A nanobody on the plasmid stabilization system protein of Limnochorda pilosa

The target is a protein annotated as a plasmid stabilization system, from Limnochorda pilosa; the sequence may be one domain of it. The binder is a nanobody, a single antibody domain that reaches its target mainly through three loops, CDR1, CDR2 and CDR3. Every structure and every binding effect described here was computed, not measured, and whether any of these designs really binds is unknown. Both chains are numbered sequentially from their first residue.

Target: MGRVRFHEQAEQELVDAARYYESKSPGLGFAFLDEVERATAEIVEHPEAAPRIRGLIRRKLVRRFPYSVMYSAENDVVRMLAIANQKRRPTTGVDVNNWATRCESQWYIQLSPQSSLALGRPGA

Starting nanobody: EVQLQASGGGLVQAGGSLRLSCAASRSLILVKRAGWYRQAPGKQRELVASIKYDGSTNYPDSVKGRFAISRDNAENTVYLQMNSLKPEDTAVYYCNTDWFLGDDFWGQGTQVTVSS

A model of the two together, with the target as the first chain:
């Protein structure tokens, strides 16, 4: 699994969460981002290890914070579908439907030029 | 895809000032470290300023006290204020950002020319 792509809405959720934590305590937003980065690295190393919640959508818990990374893994590509706060409420069918829509979307952000060496771009 | 747009270069007399800007296409809150580098003809690219997510900065002795790096997360822009410019500061200046969940990205160069 050589390429990670973020749905635009997942990136916005990441930004919003980081801003929220940073507003609560200096450095806390960056601690949150470190843990998401660790979770992402674990996903890339073992993309099928995290449990499925529905269909191809898998959930990886973020350490220390009440967040999960919702993702799918197909054809050498890990798609980060959502950065979801799990403490606020249980995951609902509405939430899963929204994430499934993102899974079929072409609105993904590539954050690394070197990641473009992975040739399994969805929708291309 | 992170796009970095560097601007603000130009011709200035020794002792003058310039401010370089590096506008990012995505939110800078995701940036671990931003930096400015320069490269004069025939020389290796060298760091001239860096700023980490916690606000800490680093400068080589050749520019310390004269250059100041800053970032504005609301405008998604990294700045380099260059004061007391010398002819040896003449170079192409490049911005660079290292991102959470990604690799580094480089902007296009902007030419700074300091005349004596």
């Amino acid at each position: 699994m050589g390429r990670v792509r973020f749905h635009e809405q997942a990136e916005q959720e990441l930004v919003d969460a980081a801003r929220y934590y940073e507003s609560k305590s200096p450095g806390l937003g960056f601690a949150f981002l470190d843990e998401v980065e660790r979770a992402t690295a674990e996903i890339v190393e073992h993309p099928e290890a995290a449990p499925r919640i529905r269909g191809l959508i898998r959930r990886k818990l973020v350490r220390r914070f009440p967040y999960s990374v919702m993702y799918s893994a197909e054809n050498d590509v890990v798609r980060m579908l959502a950065i979801a706060n799990q403490k606020r409420r249980p995951t609902t069918g509405v939430d899963v439907n929204n994430w499934a829509t993102r899974c079929e979307s072409q609105w993904y952000i590539q954050l690394s030029p070197q990641s473009s060496l992975a040739l399994g771009r969805p929708g291309a | 895809e992170v796009q970095l747009q560097a601007s603000g270069g130009g011709l200035v007399q020794a002792g003058g000032s310039l401010r370089l800007s590096c506008a990012a296409s995505r939110s800078l809150i995701l940036v671990k470290r931003a930096g400015w580098y320069r490269q004069a003809p025939g020389k290796q690219r060298e760091l001239v300023a860096s700023i980490k997510y916690d606000g800490s900065t680093n400068y080589p002795d050749s520019v310390k006290g004269r250059f100041a790096i800053s970032r504005d997360n609301a405008e998604n822009t990294v700045y380099l204020q260059m004061n007391s410019l010398k002819p040896e500061d003449t170079a192409v200046y490049y911005c660079n950002t290292d991102w959470f969940l990604g690799d580094d990205f480089w902007g296009q160069g902007t030419q700074v020319t300091v005349s004596s």

In the starting model, the nanobody sits over a mostly helical face of the target, bordered by strand residue Phe6 and by a loop around Leu111. From CDR1, binder Arg26 forms a salt bridge with target Glu11, and binder Lys32 forms another with target Glu37. Between them, binder Ile29 and Leu30 pack among target Leu14, Val15, Ala18, Arg19, Phe30 and Leu33, while binder Ser27 hydrogen-bonds to Arg19. CDR2 contributes Tyr53, which lies against target Phe30. From CDR3, binder Phe100 and Leu101 cover Phe30, Leu33, Asp34, Val36 and Glu37, and binder Phe105 meets Leu111 and Ser112. This design is the first template, and each mutant is compared with the template of its moment.

The Y53E mutant, modelled in complex with the target, is seemingly a weaker binder than the template. Tyr53 of CDR2 packs its aromatic ring on target Phe30. The model gives no reliable placement for Glu53, so its contacts cannot be read. A likely reason for the loss is that a charged carboxylate is a poor partner for the phenylalanine ring. The template stays as it was.

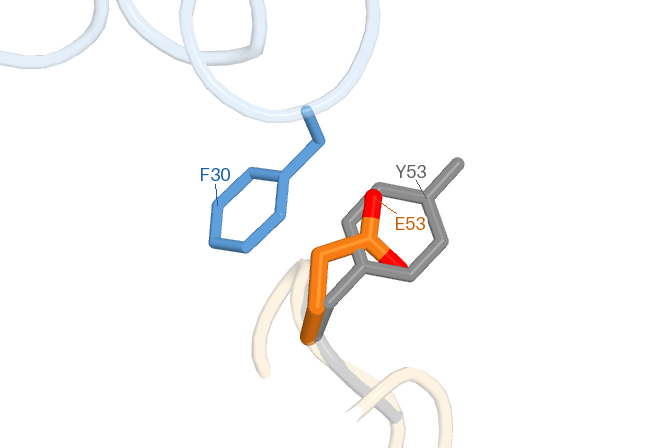
Y53E beside target Phe30, with the old side chain in gray, the new one in orange and the target in blue, the mutant laid onto the earlier design's pose. These views use one predicted model apiece and draw its polar contacts as dashes; the description keeps to bonds found in a majority of the models.

For the mutant that combines Y53R in CDR2 with D104E in CDR3, affinity for the target is estimated to be higher than that of the template. Arg53 keeps the contact with target Phe30, reaches Leu33 and adds a salt bridge with Asp34. Residue 104 has no steady target contact before or after. The pose shifts, and binder Phe100 exchanges Phe30 for Phe6, Leu14 and Val36, while Leu101 loses its backbone hydrogen bond to Glu37. The new charge pairing probably helps, though the two mutations are not separated here. The double mutant becomes the template.

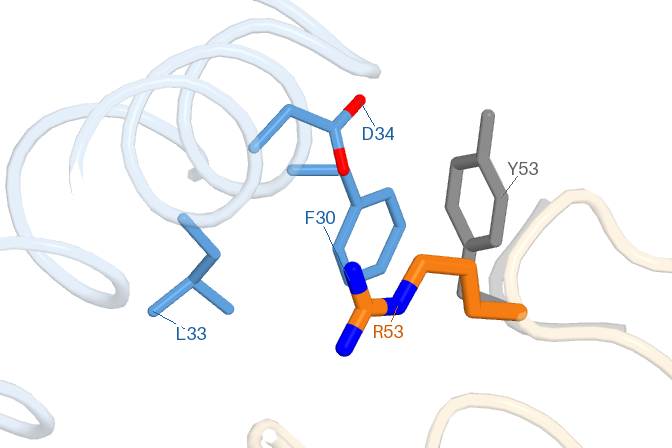
Y53R with target residues Phe30, Leu33 and Asp34.

Computationally, the binder carrying R53F and L101P binds far less favorably than the template. Arg53 holds the salt bridge with target Asp34, and Leu101 of CDR3 packs on Phe6, Glu37 and Thr40. Neither replacement is placed reliably in the model. Phenylalanine has no charge with which to answer Asp34, which may account for part of the loss, but the share of each mutation is unknown. The template is unchanged.

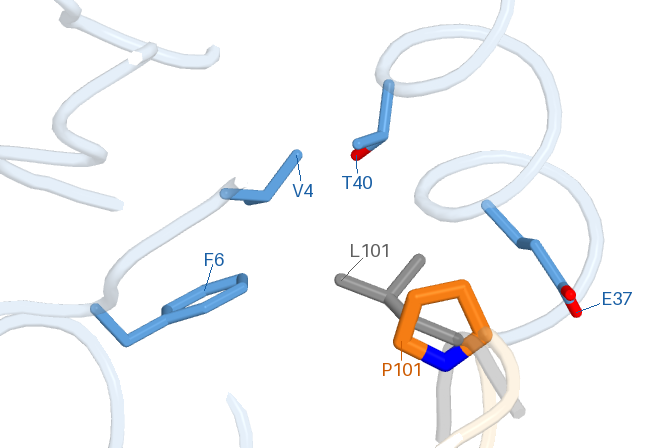
L101P with target residues Val4, Phe6, Glu37 and Thr40, the mutant laid onto the earlier design's pose.

Affinity after I29M and L30F, both in CDR1, is predicted to stand far below that of the template. Ile29 packs on target Val15, Ala18 and Arg19; Leu30 packs on Glu11, Leu14, Val15 and Leu33. The positions of Met29 and Phe30 in the mutant are too uncertain to describe. Both newcomers are nonpolar, so the loss may reflect a poor fit of size and shape rather than polarity. The template is kept.

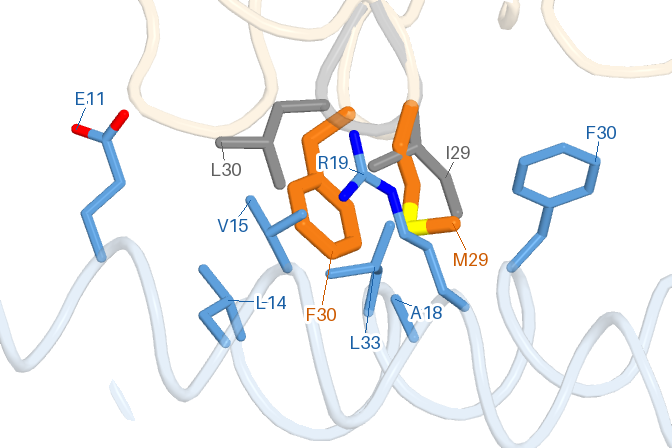
I29M and L30F with target residues Glu11, Leu14, Val15, Ala18, Arg19, Phe30 and Leu33, the mutant laid onto the earlier design's pose.

Consider I29L together with L30V. Relative to the template, the affinity of this binder for the target is predicted to be greatly lowered. Leu29 gives up target Val15 for Phe30, and Val30 retains Val15 and Leu33 but loses Glu11 and Leu14. Binder Ser27 also loses its hydrogen bond to Arg19, although binder Trp99 gains one to Glu11. Valine is smaller than leucine, which probably leaves this patch less well filled. The pair is not carried forward.

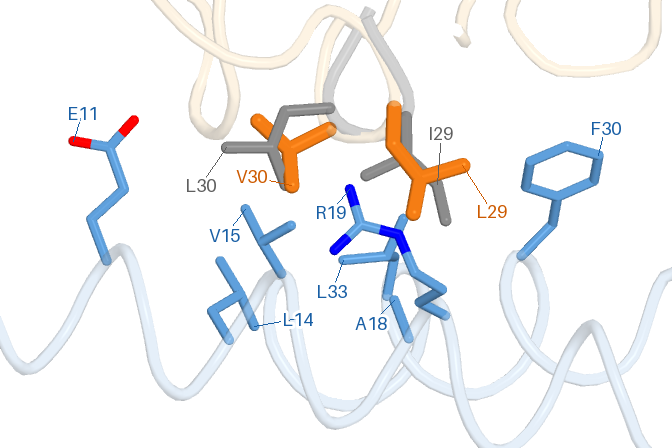
I29L and L30V with target residues Glu11, Leu14, Val15, Ala18, Arg19, Phe30 and Leu33.

When R26Y is introduced into the template, binding to the target is predicted to be weakened. Arg26 of CDR1 forms a salt bridge with target Glu11; Tyr26 has only a marginal contact with the same residue. Nearby CDR3 residues gain packing on Phe6 and Leu111, but this does not appear to compensate. The simplest inference is that tyrosine, being neutral, cannot replace the lost charge pairing. Arg26 stays in the template.

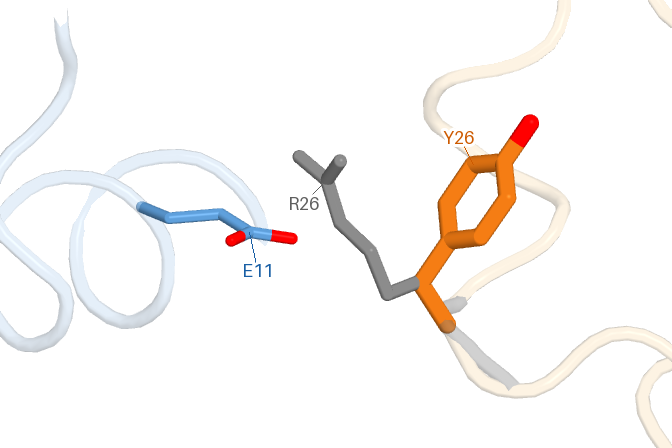
R26Y with target residue Glu11, the old binder laid onto the new pose.

The D103L mutant, modelled in complex with the target, is seemingly a stronger binder than the template. Asp103 of CDR3 makes no steady contact with the target, whereas Leu103 packs on Leu111, Ser112 and Pro113. As the pose shifts, binder Leu101 regains its backbone hydrogen bond to target Glu37 and gives up Phe6. A nonpolar side chain probably suits this loop, with its leucine and proline, better than a charged one. Leu103 joins Arg53 and Glu104 in the template.

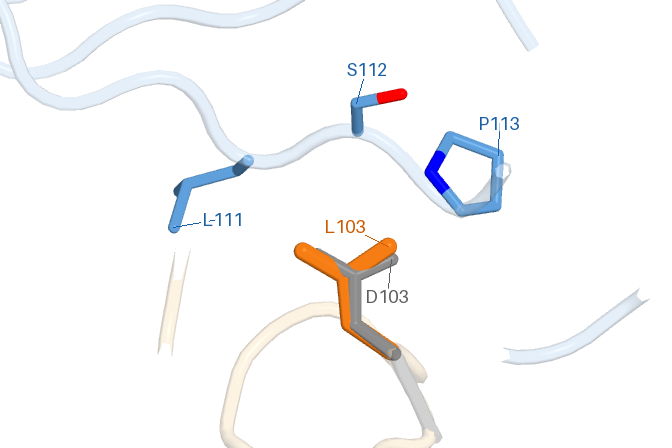
D103L with target residues Leu111, Ser112 and Pro113, the old binder laid onto the new pose.

For the mutant combining I29P in CDR1 with E104D in CDR3, affinity for the target is estimated to be far lower than that of the template. Ile29 packs on target Val15, Ala18 and Arg19, while Glu104 only grazes Ser116 and Arg121. Neither new side chain has a dependable position. Proline restricts the backbone, which may disturb CDR1, though the shorter acid at 104 cannot be excluded as a contributor. The template remains.

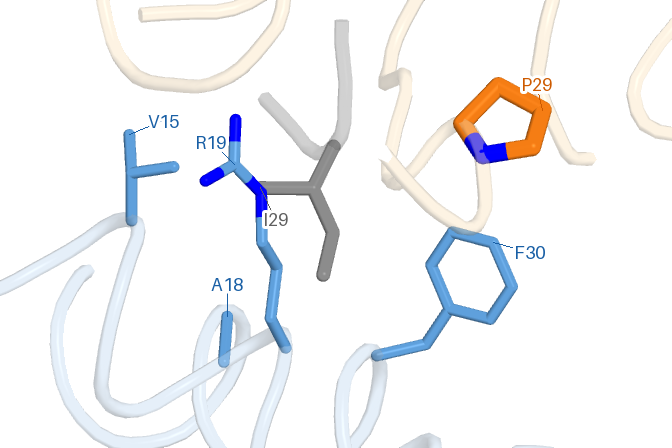
I29P with target residues Val15, Ala18, Arg19 and Phe30.

Computationally, the binder carrying K32Q and F105M binds far less favorably than the template. Lys32 of CDR1 forms a salt bridge with target Glu37; Gln32 packs there and keeps a hydrogen bond, but has no charge. Phe105 has no steady contact, and Met105 just reaches Ser115. The pose shifts: binder Arg53 now pairs with Glu37, while Phe100 leaves Leu33 and Leu101 loses its backbone hydrogen bond. Loss of the lysine charge is a plausible cause, not an isolated one. The template stands.

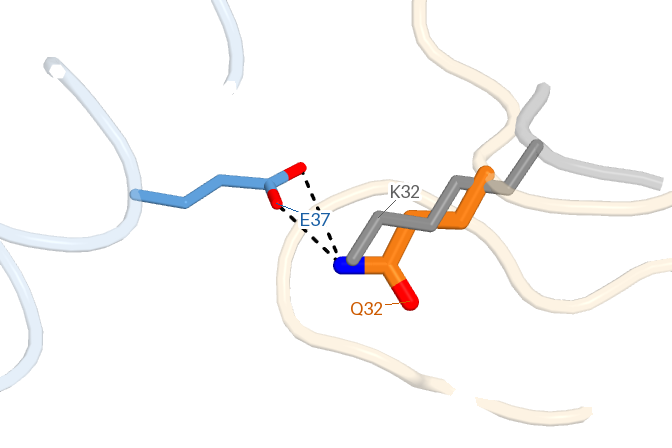
K32Q with target residue Glu37.

Affinity after S27E and R53V is predicted to stand far below that of the template. In CDR1, Glu27 still packs on target Val15 and turns the hydrogen bond with Arg19 into a salt bridge. In CDR2, Val53 still packs on Phe30 but loses the salt bridge with Asp34. The lost pairing at 53 may outweigh the new one at 27, although the combination leaves this open. Neither mutation is retained.

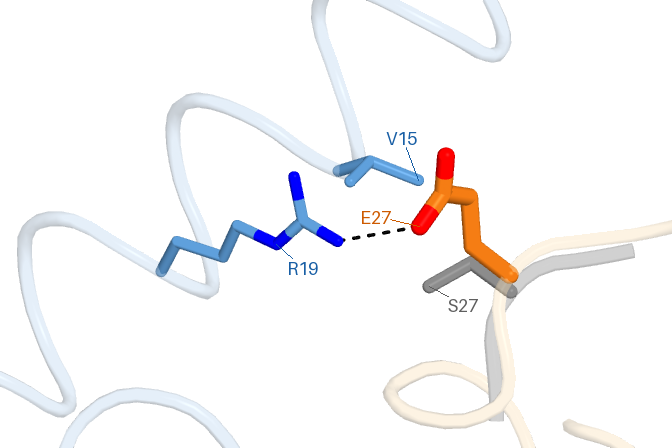
S27E with target residues Val15 and Arg19.

Consider F100H, in CDR3. Relative to the template, the affinity of this binder for the target is predicted to be greatly lowered. Phe100 packs on target Phe6, Leu14, Leu33, Val36 and Glu37. His100 makes only slight contact with Phe6, Leu14 and Glu37, while a shift in pose brings binder Leu101 onto Phe6. Histidine is aromatic but more polar, and so probably less at ease among these nonpolar residues. Phe100 is kept.

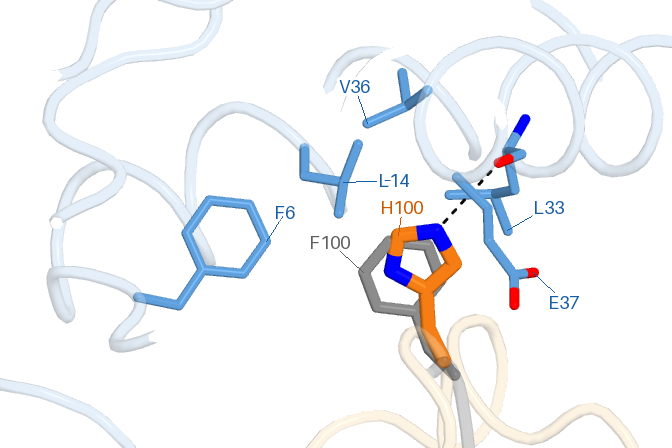
F100H with target residues Phe6, Leu14, Leu33, Val36 and Glu37.

When R26F is introduced into the template, binding to the target is predicted to be weakened. Arg26 pairs with target Glu11 and packs on Ile109. Phe26 retains only a faint contact with Glu11, and the shifted pose places binder Leu101 on Phe6. As with tyrosine at this position, an aromatic ring seems unable to make up for the missing positive charge. The template does not change.

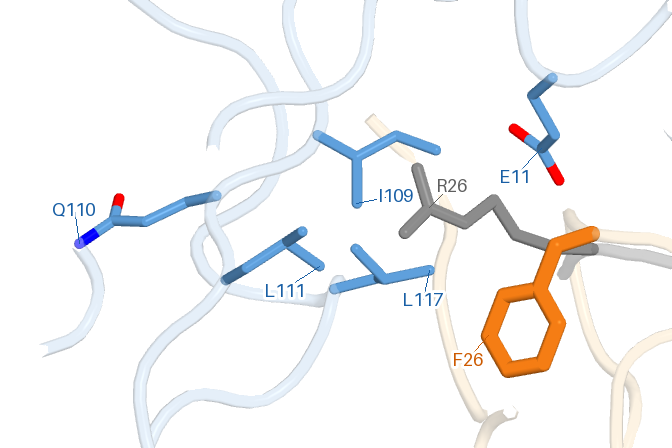
R26F with target residues Glu11, Ile109, Gln110, Leu111 and Leu117.

The R33M mutant, modelled in complex with the target, is seemingly no different as a binder from the template. Arg33 of CDR1 has no steady target contact, and neither does Met33. The similar prediction fits a side chain that takes little part in the interface, even though a positive charge is removed. With no gain, Arg33 stays.

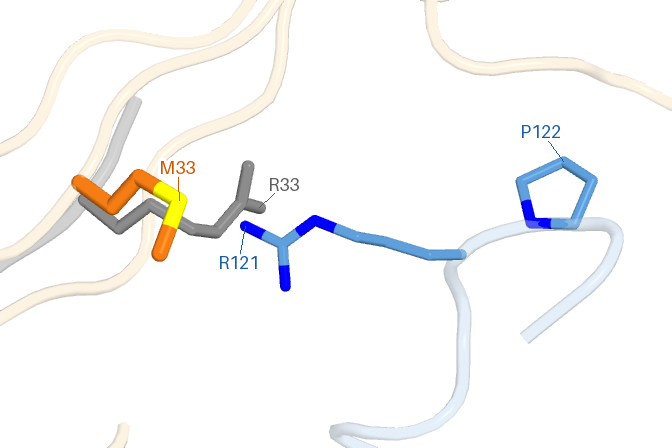
R33M with the nearest target residues, Arg121 and Pro122.

For the G102L mutant, in CDR3, affinity for the target is estimated to be far lower than that of the template. Residue 102 has no more than a glancing contact with target Glu37, both as glycine and as leucine, so the contacts do not explain the loss. Leucine is much bulkier than glycine, and the loop may have trouble accommodating it. Gly102 is retained.

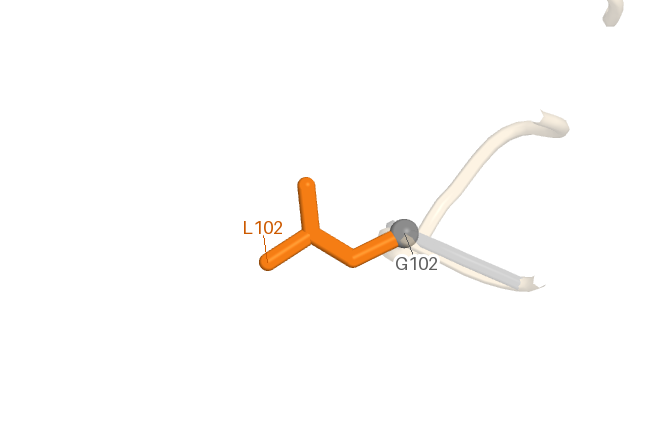
G102L in CDR3, where no target residue is close enough to be drawn.

Computationally, the binder carrying D98I and L103D binds less favorably than the template. Residue 98 makes no steady target contact in either form. Asp103 keeps target Leu111 but loses Ser112 and Pro113, and binder Leu101 exchanges its backbone hydrogen bond to Glu37 for packing on Phe6. The return of a charged side chain to a largely nonpolar contact probably contributes, with D98I a possible partner in the loss. Leu103 stays.

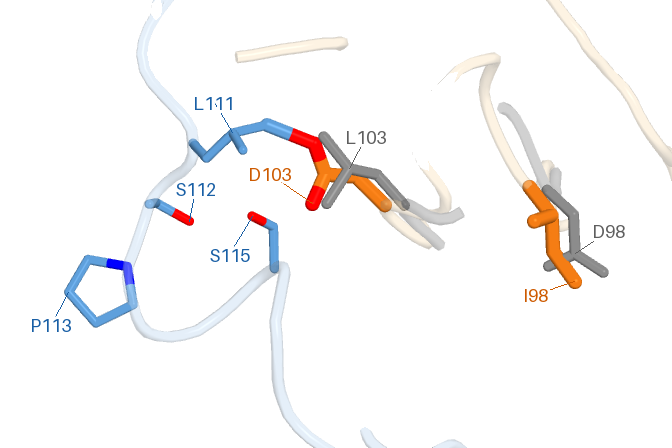
D98I and L103D with target residues Leu111, Ser112, Pro113 and Ser115.

Affinity after R26L and F105Q is predicted to stand far below that of the template. Leu26 still packs on target Glu11 and Ile109 but has no salt bridge to offer. Residue 105 lacks a steady contact either way. The result agrees with a need for positive charge at 26, although F105Q may add to the loss. The template is unaltered.

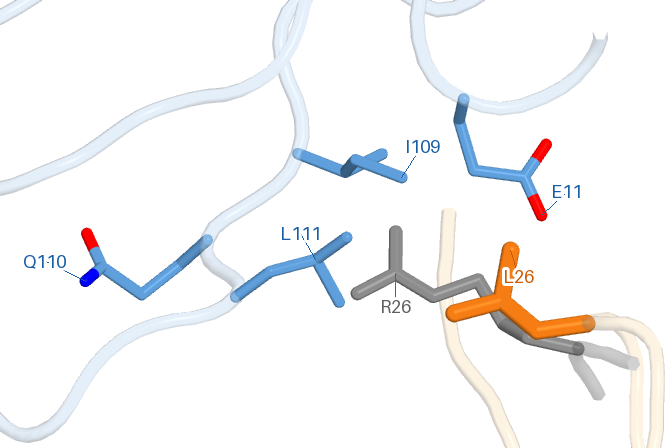
R26L with target residues Glu11, Ile109, Gln110 and Leu111.

Consider R53K, in CDR2. Relative to the template, the affinity of this binder for the target is predicted to be greatly lowered. Lys53 keeps both the packing on target Phe30 and the salt bridge with Asp34, while the pose shifts and binder Leu103 loses Leu111. The contacts at 53 itself therefore do not explain the size of the drop. Arginine's larger, flatter charged group may simply suit this site better. Arg53 remains.

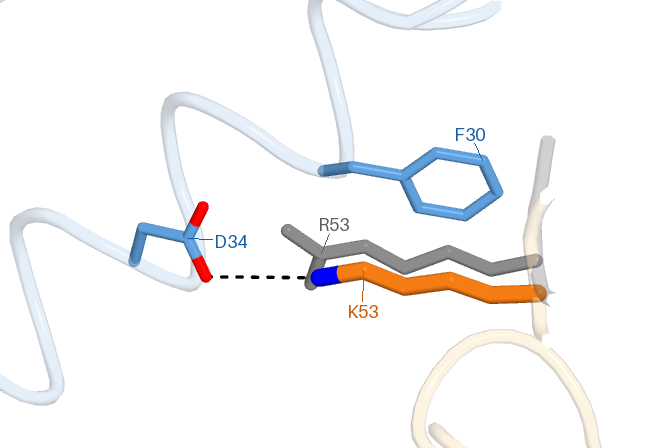
R53K with target residues Phe30 and Asp34.

When F100L is introduced into the template, binding to the target is predicted to be weakened. Of the five target residues that Phe100 packs on, Leu100 keeps only Glu37; binder Leu101 gains Phe6. Leucine is nonpolar but smaller and lacks a ring, so it probably fills the space less completely. Phe100 is again retained.

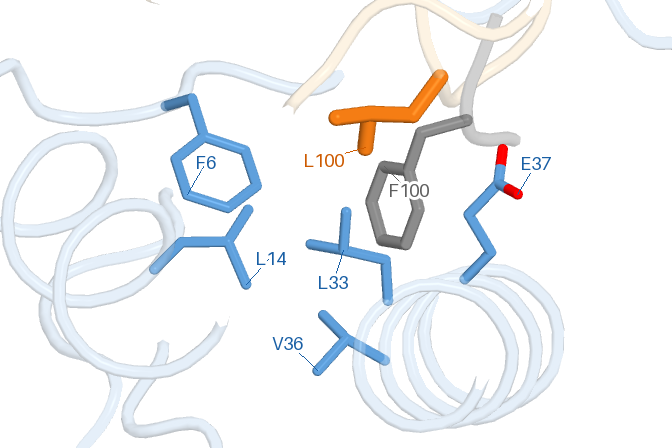
F100L with target residues Phe6, Leu14, Leu33, Val36 and Glu37.

The mutant with L30I in CDR1 and F105W in CDR3, modelled in complex with the target, is seemingly a far weaker binder than the template. Ile30 keeps every contact of Leu30, and Trp105 gains target Ile109. Elsewhere the pose shifts: binder Phe100 loses Leu33, and Leu101 loses its backbone hydrogen bond to Glu37. These losses may matter, but the contacts do not show which mutation is responsible. The template is left in place.

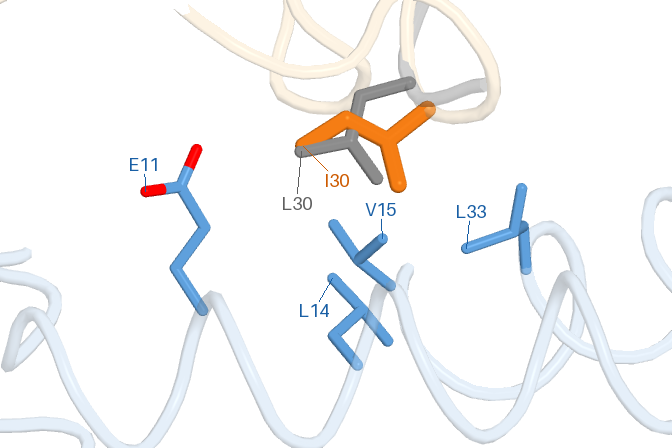
L30I with target residues Glu11, Leu14, Val15 and Leu33.

The best design is therefore the template carrying Y53R, D103L and D104E, with a predicted affinity far above that of the starting nanobody.

Final nanobody: EVQLQASGGGLVQAGGSLRLSCAASRSLILVKRAGWYRQAPGKQRELVASIKRDGSTNYPDSVKGRFAISRDNAENTVYLQMNSLKPEDTAVYYCNTDWFLGLEFWGQGTQVTVSS

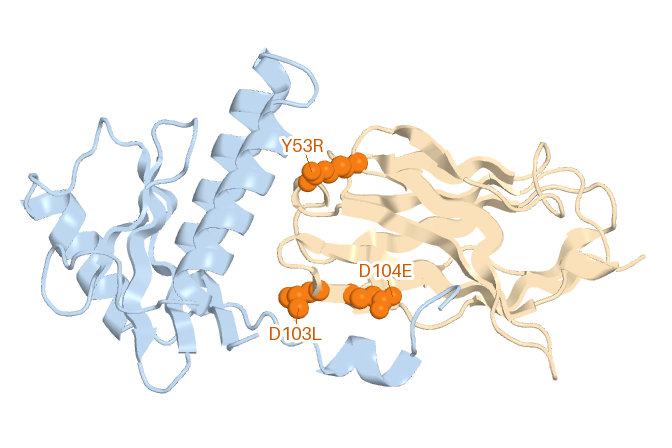
The whole final complex, with the target in pale blue, the binder in pale orange and the side chains that differ from the start as orange spheres.

What this target wants from a binder, as far as the predictions go, is positive charge around a nonpolar center. They favor arginine at binder position 26, facing target Glu11: tyrosine and phenylalanine each weaken predicted binding on their own. They favor arginine at 53, over Phe30 and beside Asp34, where even lysine falls well short. Lysine at 32, opposite Glu37, also appears useful, but its only replacement came with a second mutation.

At the center, position 100 calls for a large, nonpolar aromatic side chain; histidine and leucine both fall short. Ile29 and Leu30 fill the neighboring patch, and every combination that alters either is predicted to be far weaker, though none isolates one residue. At 103, leucine is favored over aspartate against Leu111, Ser112 and Pro113. Glycine is favored over leucine at 102, for reasons the contacts do not reveal.

The predictions advise against acidic side chains at 53 and 103, neutral ones at 26, and any assumption that a preserved contact means preserved affinity. Position 33 seems to tolerate methionine. The separate effects of changes at 27, 98, 101, 104 and 105 remain unresolved, including whether Glu104 contributes to the final design at all.